# Mutating a minibinder against a DUF2188 protein

The target is a DUF2188 domain-containing protein, and the sequence used may be one domain of it. Its binding site spans several β-strands and the adjoining loops.

Target sequence: MADTLTAPVSWRSAQRGLWVASADEHPVGIVTEKWTHGFVVTTRTGRNLGTYRSLEEAQGALEASL

Starting 93-residue minibinder: SPSERFAKEIENMSGDELLALFSEVLKSWSKKRAAVEAAGGGASAAERASLEQAFENLHIILMQLVDVEVANPDDKDLRRRVAEAVSRFIEPP

The binder meets the site mainly through helices 3 and 4 and the loop that follows. Each round compares a variant with the incumbent, the best design so far. All structures and outcomes here are computed, not measured.

## Round 1: Met63 to Leu, Glu69 to Met, Val70 to Glu

These mutations are predicted to give a worse binder, so the starting design stays. In helix 3, Met63 lies against target Pro27, Gly29, Ile30, Thr43 and Arg44, Val70 touches target Pro27, and Glu69 has no steady partner. The variant cannot be placed reliably. Lost nonpolar packing around Pro27 is a plausible cause.

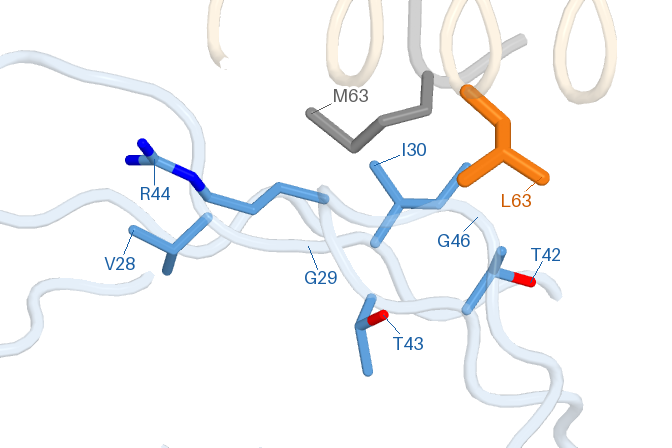
Met63 to Leu near target Gly29, Ile30 and Arg44, with the old side chain gray, the new one orange and target residues blue. Throughout, dashed lines are the polar contacts of just the one model drawn; the text counts only contacts that most of the models share.

## Round 2: Ile60 to Val, Glu91 to Phe

With this pair, the target is expected to find the binder a far tighter partner, and both mutations carry forward. Val60, in helix 3, keeps the contact with target Gly46. In the terminal loop, Phe91 replaces a salt bridge to target Arg16 with packing, which may help because aromatic rings pair well with arginine.

Binder Glu4 now reaches target Arg47 and binder Glu56 hydrogen-bonds to target Asn48, while binder Pro92 leaves target Trp35. Neither mutation can be credited alone.

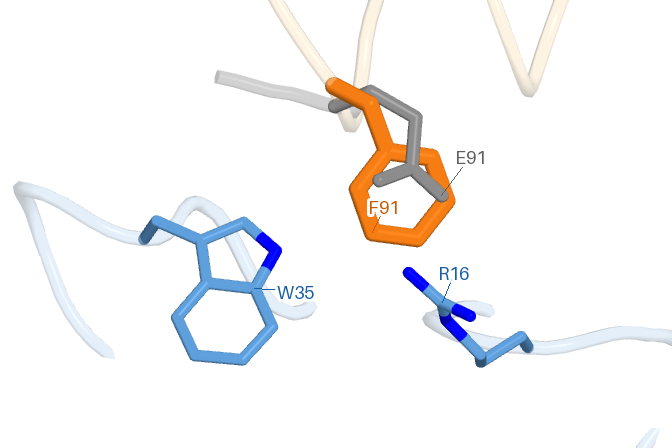
Glu91 to Phe beside target Arg16 and Trp35.

## Round 3: Ser3 to Gln, Phe55 to Asn, Val66 to Phe

The computed outcome is a large loss, and the incumbent stays. Ser3, in helix 1, only grazes target Gly46. In helix 3, Phe55 rests on target Lys34, His37 and Val40, and Val66 on target Val20 and Pro27. No dependable complex emerges; crowding by the ring at position 66 is one possible reason.

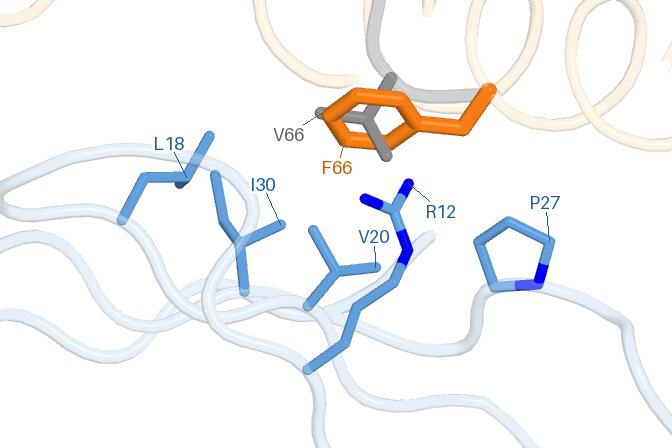
Val66 to Phe near target Val20 and Pro27.

## Round 4: His59 to Met

This mutation is predicted to make a far worse binder and is dropped. His59, in helix 3, hydrogen-bonds to target Thr32 and fits against Thr32, Val40 and Thr42 on the strands. Methionine still touches both threonines but loses Val40 and the hydrogen bond, and contacts lapse elsewhere. This threonine-lined patch appears to suit a compact polar ring.

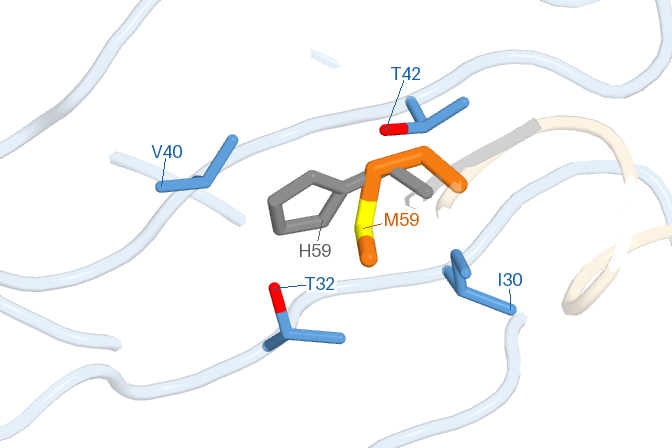
His59 to Met among target Thr32, Val40 and Thr42.

## Round 5: Val66 to Ile

With isoleucine here, the binder is expected to be a far looser partner, so valine stays. Both residues touch target Val20 and Pro27, but binder Glu4 loses target Arg47 and binder Phe55 loses target His37. The local contacts do not explain so large an effect, though the added bulk may nudge helix 3.

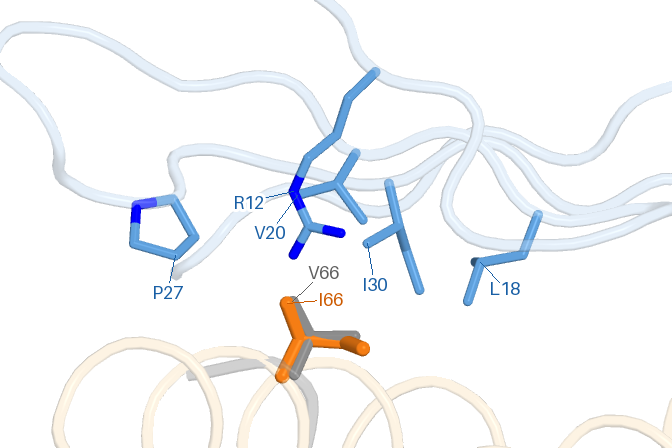
Val66 to Ile against target Val20 and Pro27.

## Round 6: Ala7 to Ser

The predicted outcome is a wash, and alanine stays. This helix 1 residue skims target Thr45 and Gly46, and serine adds only a faint contact with Arg44. Its hydroxyl seems to find little to do at the rim of the site.

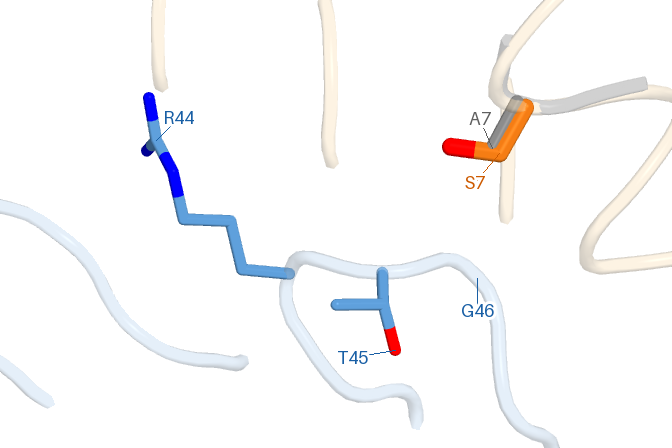
Ala7 to Ser near target Arg44, Thr45 and Gly46.

## Round 7: His59 to Leu, Met63 to Leu, Ala83 to His

The trio is modelled as a far worse binder and is set aside. The binder shifts on the target. Leu59 leaves target Thr32 for Pro27, Gly29 and Ile30, which Met63 previously covered, and Leu63 moves to target Val20. In helix 4, His83 hydrogen-bonds to target Gln15, as the Ala83 backbone did. The shift suggests that His59 and Met63 help hold helix 3 in register.

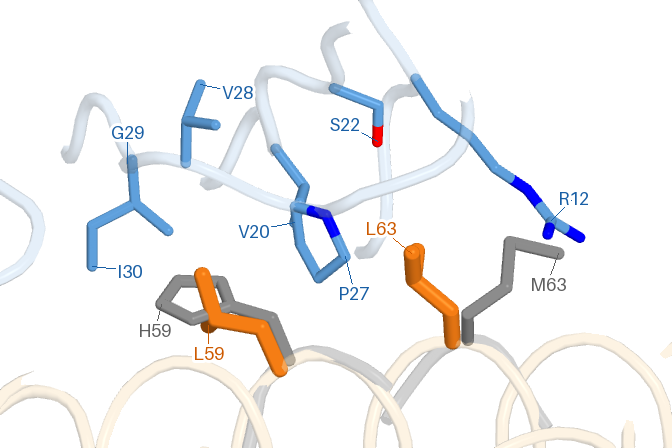
Met63 to Leu and His59 to Leu near target Val20, Pro27 and Ile30, with the old binder laid onto the new pose.

## Round 8: Ala83 to Asn, Ile90 to Tyr

If these helix 4 mutations are introduced, a much looser partner is predicted, so neither is kept. In the incumbent, the Ala83 backbone bonds to target Gln15, and Ile90 sits against target Gly17 and Thr32. The variant has no trustworthy placement. Tyrosine may be too large here, but its effect is not isolated.

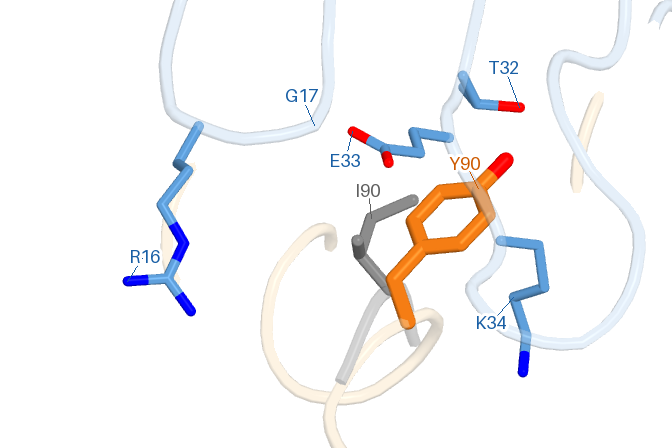
Ile90 to Tyr near target Gly17 and Thr32, with the variant laid onto the earlier design's pose.

## Round 9: Ser3 to Asn, Arg33 to Asn, Ile90 to Gln

The computed result is a heavy loss, and the incumbent stands. Asn33 removes a positive charge from helix 2 near target Lys34, which should ease repulsion, while Asn3 alters a marginal contact with target Gly46. Gln90 puts a polar amide where isoleucine met target Gly17 and Thr32. That may be the costly change, but no reliable pose is available to show it.

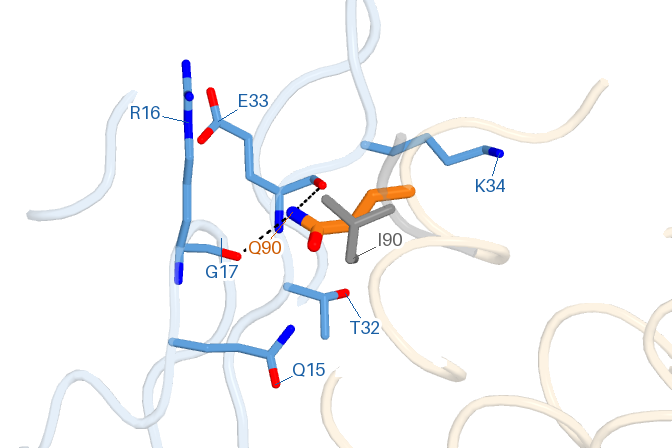
Ile90 to Gln near target Gly17, Thr32 and Lys34.

## Round 10: Ser3 to Asn, His59 to Tyr

This pair is predicted to bind far worse and is discarded. Its bound arrangement is uncertain. Because binder Ser3 is peripheral, the likelier cause is that the longer tyrosine cannot reproduce histidine's fit and hydrogen bond at target Thr32.

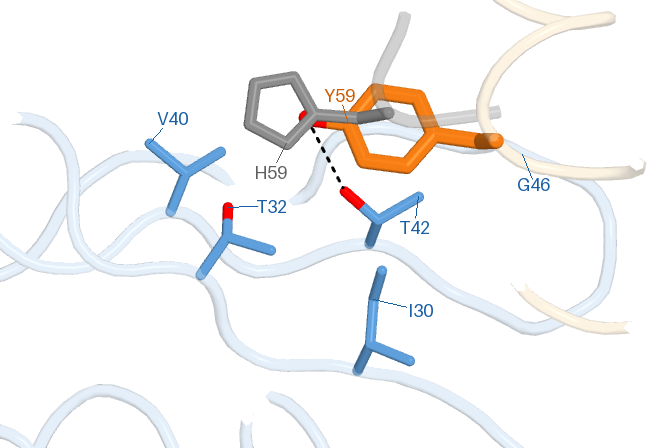
His59 to Tyr among target Thr32, Val40 and Thr42.

## Round 11: Phe55 to Asp

With aspartate here, the target is expected to find a tighter partner, and the variant becomes the incumbent. Packing against target Lys34, His37 and Val40 gives way to a salt bridge with Lys34. Binder Arg33 also no longer sits close to that lysine. Matching charge seems worth more here than nonpolar cover.

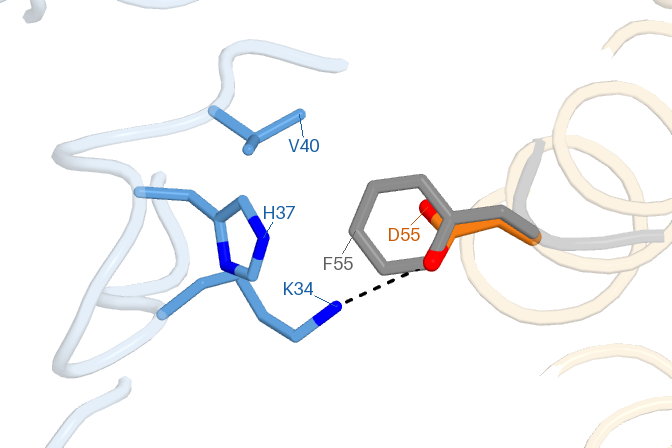
Phe55 to Asp beside target Lys34, His37 and Val40.

## Round 12: Met63 to Trp

The predicted outcome is a large loss, so methionine stays. Tryptophan keeps most of its predecessor's partners, exchanges target Thr43 for Val28, and hydrogen-bonds to the Arg44 backbone. However, binder His59 loses its packing with target Thr32 and Val40, and binder Glu4 loses target Arg47. The bulky indole apparently gains contacts at its neighbors' expense.

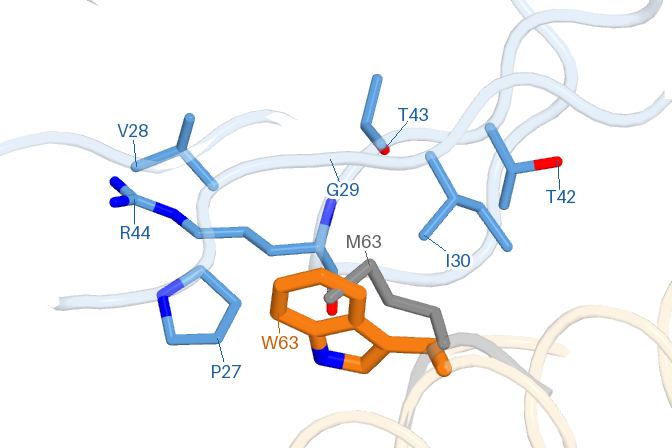
Met63 to Trp against target Pro27, Val28, Ile30 and Arg44.

## Round 13: Glu56 to Asp

This mutation is predicted to be roughly neutral and is not adopted in this round. Glu56, in helix 3, by now only brushes target Asn48. The shorter aspartate hydrogen-bonds to it, but such a bond may gain little over bonding to water.

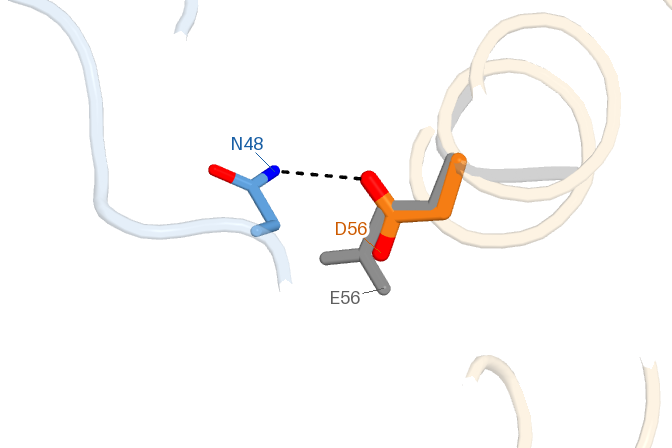
Glu56 to Asp beside target Asn48.

## Round 14: Glu56 to Asp, Asp67 to Val, Val86 to Ala

Together these are expected to make a tighter partner, and all three carry forward. Asp56 again bonds to target Asn48. Val67, in helix 3, trades a salt bridge with target Arg44 for packing against it, while Ala86, in helix 4, largely withdraws from target Gln15 and Leu18. Binder Met63 gains target Val28, and binder Ile90 loses target Thr32.

Since Asp56 alone is neutral, the benefit probably involves Val67, Ala86 or the combination.

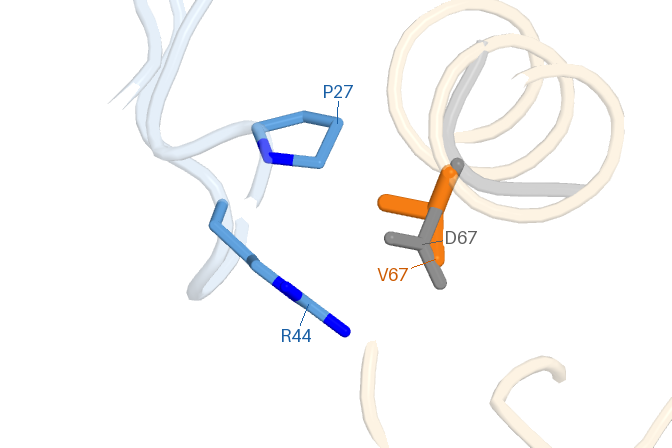
Asp67 to Val near target Pro27 and Arg44.

## Round 15: Val70 to Leu

Against the incumbent, the computed outcome is a wash, and valine stays. Either residue touches target Pro27. Binder Val67 gains that proline as Val66 loses it, and binder Met63 loses target Val28, so packing seems merely redistributed.

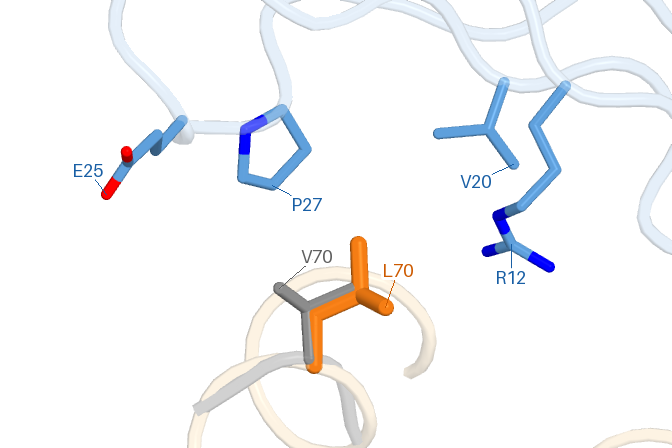
Val70 to Leu near target Glu25 and Pro27.

## Round 16: Glu69 to Val, Phe91 to His

The pair is predicted to be about neutral, and the incumbent remains. Val69 gives up the salt bridge that Glu69 now makes with target Arg12. His91 still lies against target Arg16 and adds a hydrogen bond to its backbone. Binder Ser87 loses its bond to target Gln15, and binder Met63 loses target Val28. Gains and losses may cancel.

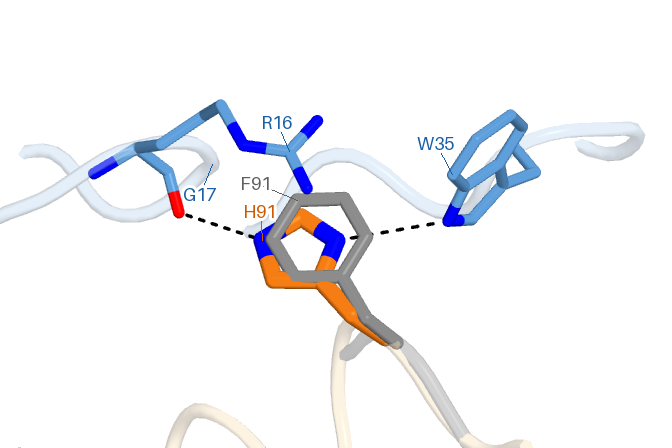
Phe91 to His beside target Arg16, Gly17 and Trp35.

## What the target wants from a binder

The best design comes from round 14 and is predicted to bind far better than the start, with a confidently modelled interface. It carries Phe55 to Asp, Glu56 to Asp, Ile60 to Val, Asp67 to Val, Val86 to Ala and Glu91 to Phe.

Final sequence: SPSERFAKEIENMSGDELLALFSEVLKSWSKKRAAVEAAGGGASAAERASLEQADDNLHVILMQLVVVEVANPDDKDLRRRVAEAASRFIFPP

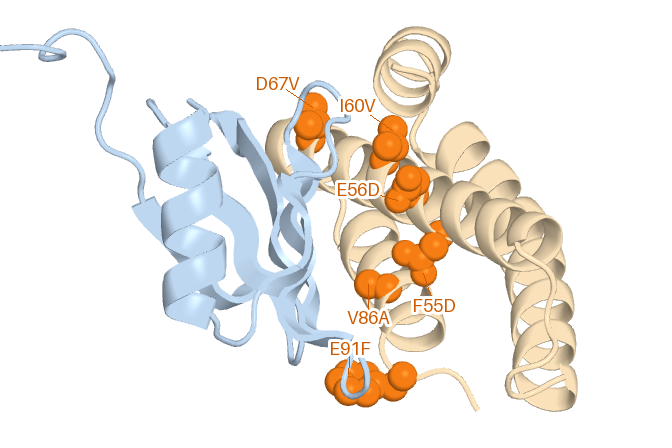
The final complex, with the target pale blue, the binder pale orange and side chains that differ from the start as orange spheres.

The predictions favor a closely fitted helix 3 across the target's strands: histidine at 59 to bond with target Thr32, flexible methionine at 63 over target Pro27 to Ile30, and small valine at 66 against target Val20 and Pro27. Helix 4 adds hydrogen bonds to target Gln15 and appears to prefer isoleucine at 90, although that position changes only alongside others.

Around this core, they favor aspartate at binder position 55, facing target Lys34. Nonpolar residues at 67 and 91, against target Arg44 and Arg16, both belong to improved combinations, so a basic target residue need not always have an acidic partner. The predictions disfavor replacing His59 or enlarging positions 63 and 66, even when the new side chain keeps or adds local contacts.